Engineer: The target is a conserved Lentisphaera protein, annotated as part of the complex ksgA operon.

Target sequence: MNKVSSENITEGIKIIADPVYQPYHSSEKEKRFLFSYEITIVNQSKVGVTLRSRMWKIINSDGEDKIIRGEGVVGEMPFIAPGESYKYTSFSILDTPFGTMEGFYILEREDGDIIQANINRFYLTAPITHK

Starting nanobody, numbered sequentially along the chain: DVQLQASGGGSVQAGGSLRLSCVASQNLSRFFIMGWYRQVPGSQRERVALIQLFRPIYAGSVEGRFTISRDNAKNSIYLQMNNLKPEDSAVYYCRAELEEDYWGQGTQVTVSS

Predicted complex (target, then binder):
Amino acid sequence: MNKVSSENITEGIKIIADPVYQPYHSSEKEKRFLFSYEITIVNQSKVGVTLRSRMWKIINSDGEDKIIRGEGVVGEMPFIAPGESYKYTSFSILDTPFGTMEGFYILEREDGDIIQANINRFYLTAPITHK
Amino acid sequence: DVQLQASGGGSVQAGGSLRLSCVASQNLSRFFIMGWYRQVPGSQRERVALIQLFRPIYAGSVEGRFTISRDNAKNSIYLQMNNLKPEDSAVYYCRAELEEDYWGQGTQVTVSS
Repeated sequence: MNKVSSENITEGIKIIADPVYQPYHSSEKEKRFLFSYEITIVNQSKVGVTLRSRMWKIINSDGEDKIIRGEGVVGEMPFIAPGESYKYTSFSILDTPFGTMEGFYILEREDGDIIQANINRFYLTAPITHK
Repeated sequence: DVQLQASGGGSVQAGGSLRLSCVASQNLSRFFIMGWYRQVPGSQRERVALIQLFRPIYAGSVEGRFTISRDNAKNSIYLQMNNLKPEDSAVYYCRAELEEDYWGQGTQVTVSS
């Protein structure tokens, strides 16, 4: 279940991010907090786009960040026709029970133009016993 | 730094079987997305089989014929390919993701009719 999803639209490209904590694959003792996140990319423009690359900024509770850059998503560079959407799931590990993710995709329109579609910050939260 | 080494390709007649192996230089338990992709010259690389967390996901064209598995003790993932068809001929690549992408070098599979 998504508790702290995010949404943003850039030049007709909507990005929805839905994170979920994965308790069975996490360990507080080992300071390993696994999160899945489901990304939905909706092409609300009139031109097809191809996802070329991604950038993520991941920040833990101690303010330590890391930057992830890569081609495509999950080994693919999907083409998303006008009115269509593409959905995928990936994972992040934090060494703290709370953090954030934000970033962008680089998309190439069929007409050759390049779009930087921003991904609004979403929160990675592991359940914490009440204090 | 993570290195992936794919092997097990070769030539086989249609209906035959091959088993691909991919050995990682680091402990595979760190990776939550691993899989096999294939590419024919002049075409985009396509997904064949993926383990997402621990759930296998297959392309429709190979479902029921191919089986992906992982063995963390041997730092390996495998692709068992049964009932091979000429259209399965391609260079096969293994991939692992720990936020960043890691690709193996390809191994050629050739299926003759």

Analyst: The structures are computer models, so every effect on binding is a prediction rather than a measurement.

Engineer: The first candidate is F32H, in the binder's CDR1, where F32 rests against the target's L34, F91 and I93. Does it bind better or worse than the starting design?

Analyst: Worse; predicted binding drops. H32 keeps L34 and F91 but loses I93. The binder's E99 also leaves the target's S92 and loses its hydrogen bond to the I93 backbone, while settling against K66. A polar ring probably suits this hydrophobic patch poorly. The starting sequence remains the working design.

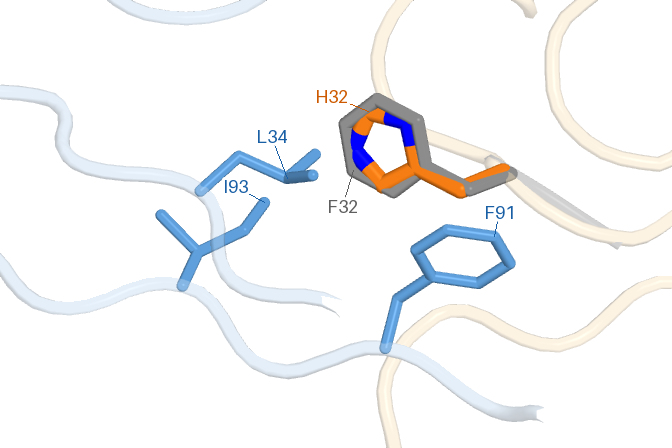
F32H beside the target's L34, F91 and I93, with the old side chain in gray, the new one in orange and target residues in blue. These views use one predicted model apiece and draw its polar contacts as dashes; the text follows the consensus of the predictions, so the two can differ.

Engineer: In CDR2, F54 lies against the target's H25. Suppose F54E were present. Would this become a poorer binder?

Analyst: No, a better one, by prediction. E54 only grazes H25, so the contacts don't explain the gain. Possibly a charged side chain is more comfortable than an aromatic ring at the edge of the interface. F54E joins the working design.

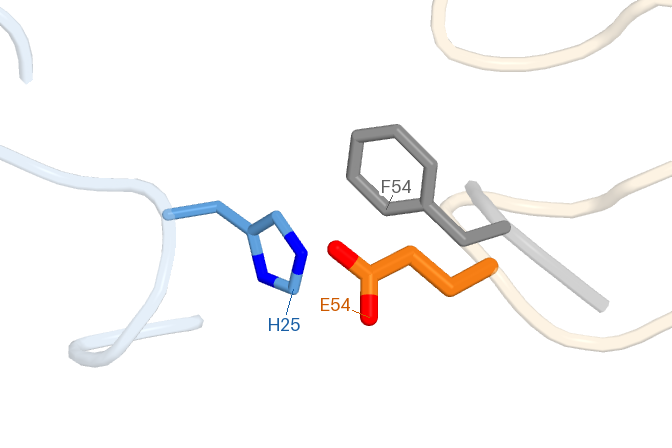
F54E with the target's H25.

Engineer: Its neighbor L53 touches the target's Q22, H25 and F91. Does L53I represent an improvement?

Analyst: No; predicted binding is neither better nor worse. I53 keeps H25 and F91 but gives up Q22, and the binder's Q52 comes away from F91. Either hydrophobic isomer seems adequate here. L53 stays.

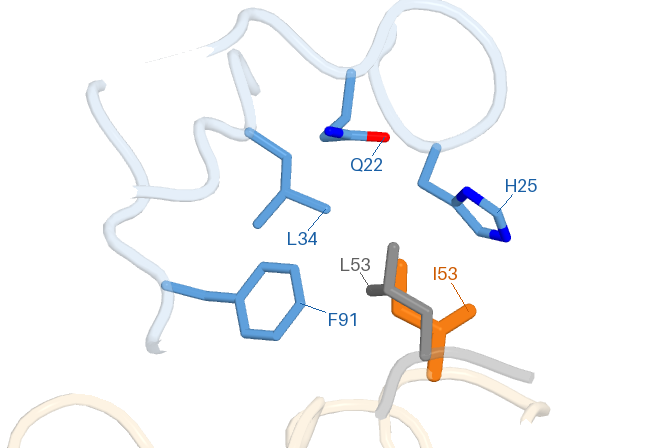
L53I with the target's Q22, H25, L34 and F91.

Engineer: Back to F32, against the target's L34, F91 and I93. Could you check whether F32I gives the target a stronger partner?

Analyst: No, an equivalent one in the model. I32 touches L34 and F91 without reaching I93, and the binder's I33 loses the target's S90. An aliphatic side chain can apparently stand in for the ring, but the working design keeps F32.

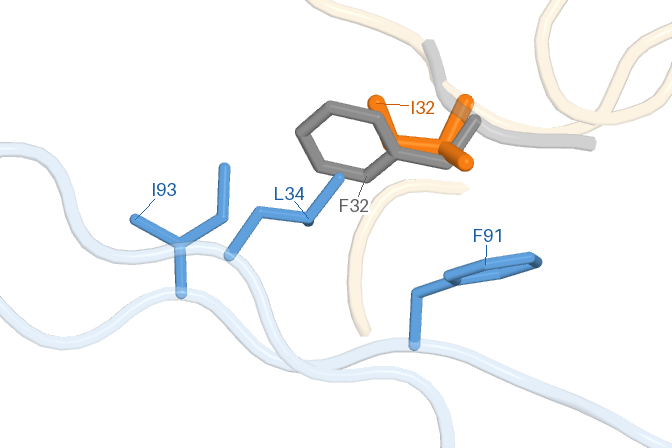
F32I with the target's L34, F91 and I93.

Engineer: Would you expect F32V, replacing that same ring on L34, F91 and I93, to loosen the binder's hold?

Analyst: No, it is predicted to tighten it. V32 retains L34 and F91, and the binder's L98, in CDR3, now meets F91 too. The gain comes even though I93 slips out of reach of position 32, I33 loses S90, and the binder's R95 sits near the like-charged target R54. My inference is that less bulk at 32 lets CDR3 settle against the target. F32V is carried forward alongside F54E.

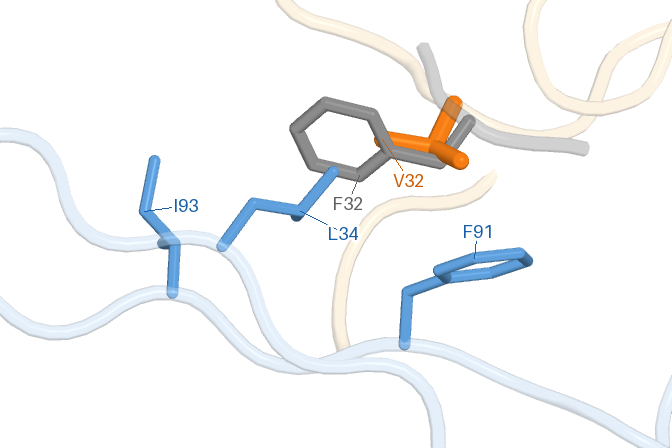
F32V with the target's L34, F91 and I93.

Engineer: I33 in CDR1 now contacts the target's V74 and F91. I'm deciding whether to order I33R. Does it bind better or worse than the working design?

Analyst: Worse; computed binding falls. R33 forms a hydrogen bond to the backbone of the target's T89 but gives up both hydrophobic contacts, and the binder's L98 loses F91. The new bond probably cannot repay the lost nonpolar packing. I33 stays.

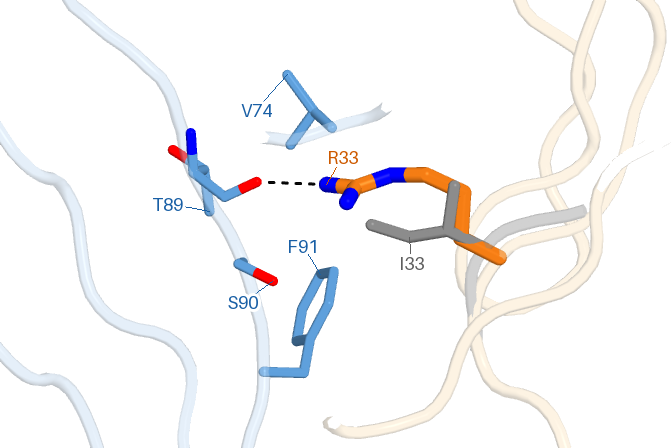
I33R with the target's V74, T89, S90 and F91.

Engineer: The binder's L98 sits against the target's F91 and I93. With L98M, would the binder be poorer?

Analyst: Yes, far poorer in the prediction. M98 makes no lasting contact with the target, and relief of the close approach between binder R95 and target R54 does not make up for it. Methionine is hydrophobic too, but its flexible, unbranched chain may fail to seat here. L98 is retained.

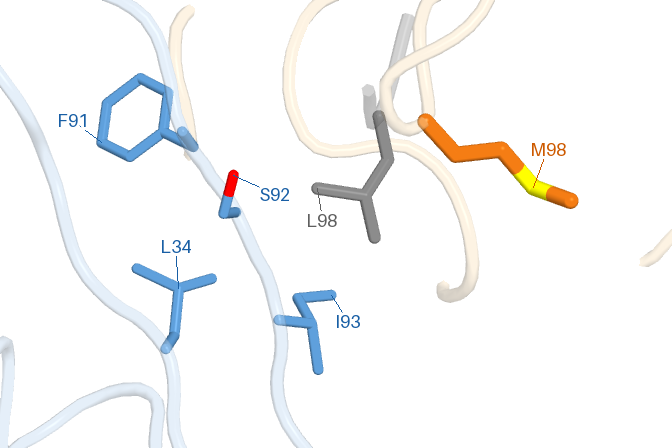
L98M with the target's L34, F91, S92 and I93.

Engineer: Further along CDR3, E100 leans on the target's I68. Is E100Y an improvement?

Analyst: No; modeled binding is about level. Y100 keeps the I68 contact and adds a hydrogen bond to the backbone of the target's I67, while the binder's L98 picks up S92. Those additions bring no clear benefit, but they suggest that this position can do without a negative charge. The working design keeps E100.

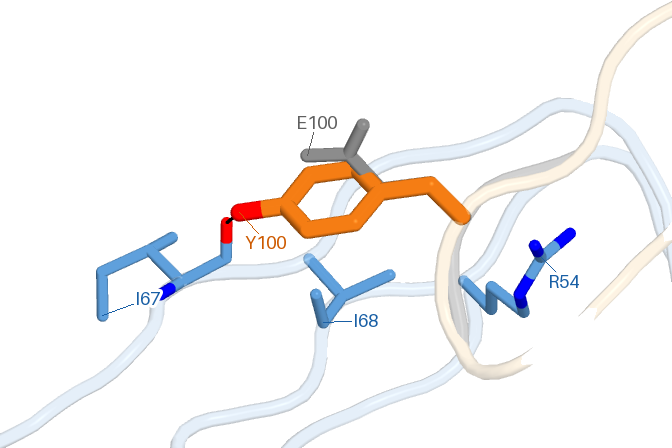
E100Y with the target's R54, I67 and I68.

Engineer: Would E100R, replacing the same glutamate beside I68, give the target a stronger partner?

Analyst: No, a much weaker one is predicted. R100 has no stable contact, the binder's L98 leaves F91 and I93, and E99 loses its backbone hydrogen bond to the target's R54. Binder residues I33, Q52 and L53 gain contacts, without rescuing it. Since neutral tyrosine is tolerated, the likely trouble is a positive charge near the target's R54 and K66, which may displace the loop. E100 stays.

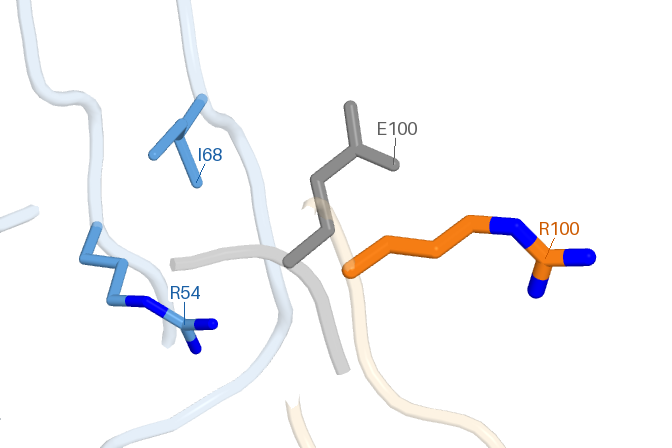
E100R with the target's R54 and I68.

Engineer: The binder's E99 forms a salt bridge with the target's K66 and a hydrogen bond to the I93 backbone. It also touches I58, I68 and S92, and its own backbone bonds to R54. Would E99Q loosen the hold?

Analyst: Yes, the predicted hold loosens greatly. Q99 keeps R54, I58 and I68, but the salt bridge becomes an ordinary hydrogen bond, and the links to S92 and I93 disappear. The binder's L98 also loses F91, while L53 gains L34. Glutamine is nearly the same shape as glutamate, which points to the carboxylate as the important feature. E99 remains.

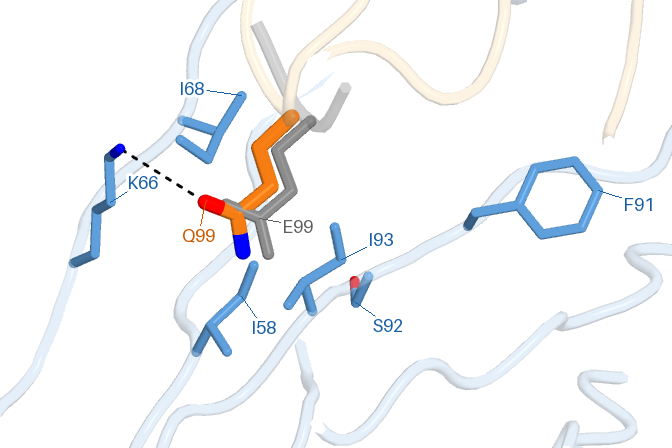
E99Q with the target's I58, K66, I68, F91, S92 and I93.

Engineer: E99F puts a ring in place of that glutamate, the partner of K66 and the I93 backbone. Does it bind better or worse?

Analyst: Far worse; expected binding drops sharply. F99 touches the target's I58, K66, I68, S92 and I93 and keeps the backbone bond to R54, but it can form neither the salt bridge nor the hydrogen bond to I93. The binder's V32 loses L34, and L98 loses F91. Both replacements lack the same polar links, so filling the space seems to be no substitute. The working design is unchanged.

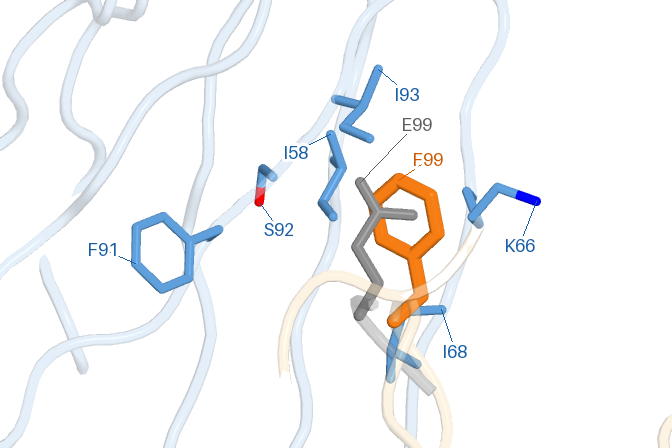
E99F with the target's I58, K66, I68, F91, S92 and I93.

Engineer: D101, also in CDR3, makes a salt bridge with the target's R54. Suppose D101A were present. Would the binder be poorer?

Analyst: No, it is predicted to be about as good as before, although A101 makes no persistent contact. A salt bridge can add little when water competes for both charges, which may be the case here. D101 stays, but its charge looks much less important than that of E99.

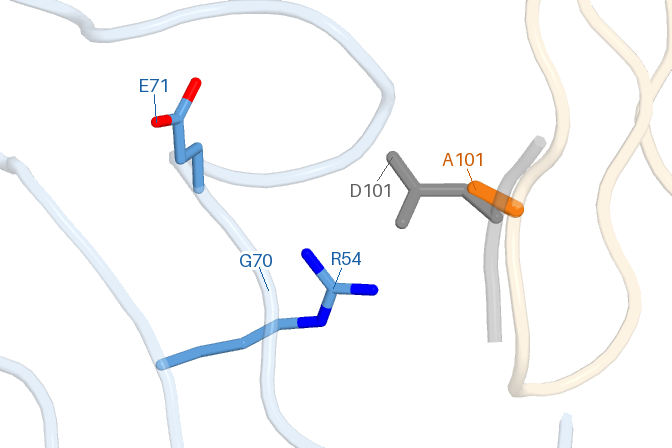
D101A with the target's R54, G70 and E71.

Engineer: Returning to L98, against the target's F91 and I93, does L98V improve binding?

Analyst: No; the prediction is neither better nor worse. V98 keeps I93 and lets go of F91, while the binder's L53 gains the target's L34. Leucine and valine are both branched and both reach I93, whereas methionine does not stay in contact, so that may be what counts. The working design keeps L98.

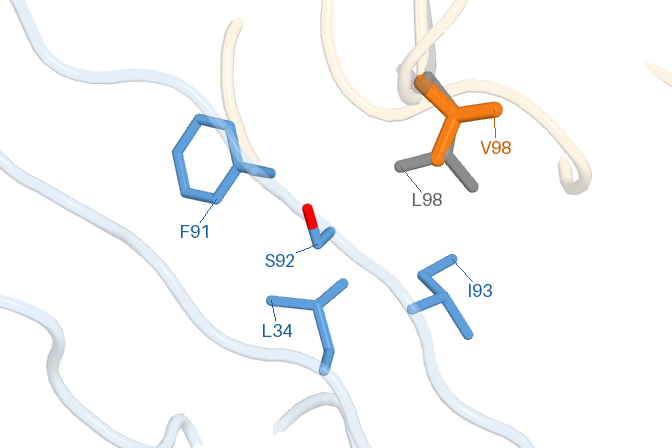
L98V with the target's L34, F91, S92 and I93.

Engineer: The binder's V32 touches the target's L34 and F91. Could you check whether V32A makes a stronger partner?

Analyst: Yes, a stronger one, as modeled. A32 touches only F91, but other binder residues gain: I33 meets S90, Q52 meets T89 and L98 meets S92. A small residue here probably lets the surrounding loops lie closer to that target strand. This fits the series, with alanine ahead of valine, and valine ahead of the bulkier residues. V32A enters the working design.

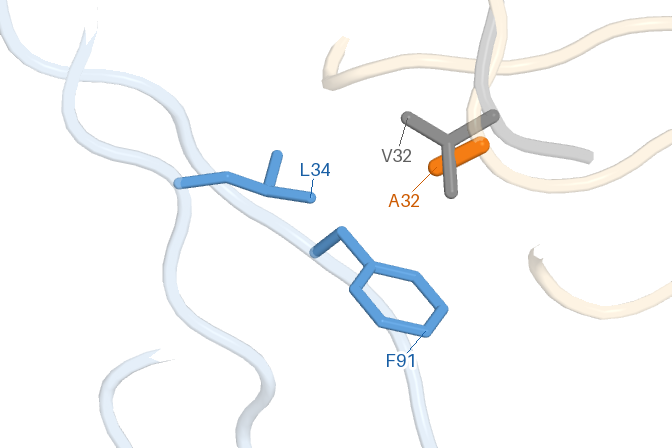
V32A with the target's L34 and F91.

Engineer: I33 now rests on the target's S90 and F91. Would you expect I33V to loosen the hold?

Analyst: Yes, it loosens in the prediction. V33 keeps F91 but loses S90, and binding drops even though the binder's R95 is no longer close to the target's R54. With arginine also worse, this position seems to need both the nonpolar character and the reach of isoleucine. I33 stays.

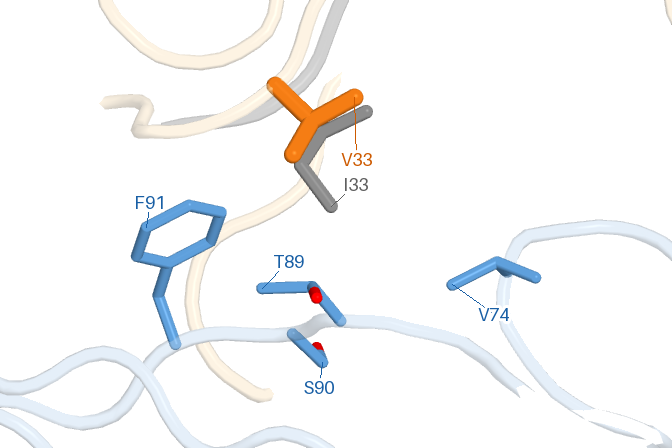
I33V with the target's V74, T89, S90 and F91.

Engineer: Which design comes out best overall?

Analyst: The one carrying F32A+F54E. It is predicted to bind far better than the start, and its interface is modeled with confidence.

Final sequence: DVQLQASGGGSVQAGGSLRLSCVASQNLSRFAIMGWYRQVPGSQRERVALIQLERPIYAGSVEGRFTISRDNAKNSIYLQMNNLKPEDSAVYYCRAELEEDYWGQGTQVTVSS

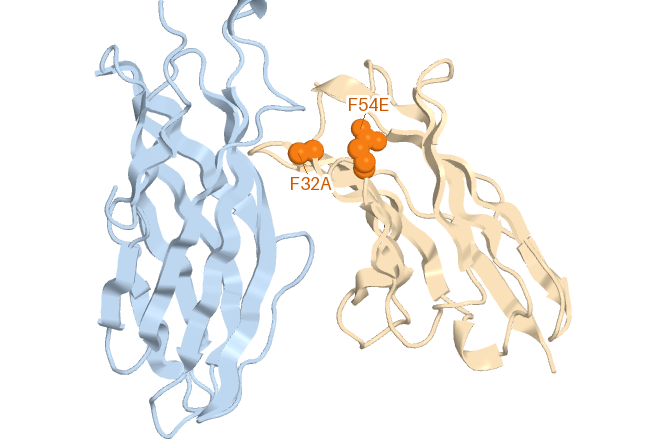
The whole final complex, with the target in pale blue, the binder in pale orange and the side chains that differ from the start as orange spheres.

Engineer: What does this target want from a binder?

Analyst: The predictions favor a glutamate at binder position 99, pairing with the target's K66 and bonding to the I93 backbone. They also favor hydrophobic cover around the target's F91 and I93: isoleucine at 33, leucine or valine at 98, and leucine or isoleucine at 53. Position 32 does best small and nonpolar, and 54 does better with glutamate than phenylalanine.

Position 100 tolerates tyrosine, and 101 tolerates alanine. The framework's Y37, R47 and W103 meet the target's V74–E76 loop, and CDR3's E97 bonds to S90, but no candidate tests their importance.

The models argue against histidine at 32, arginine or valine at 33, methionine at 98, arginine at 100, and giving up the carboxylate at 99.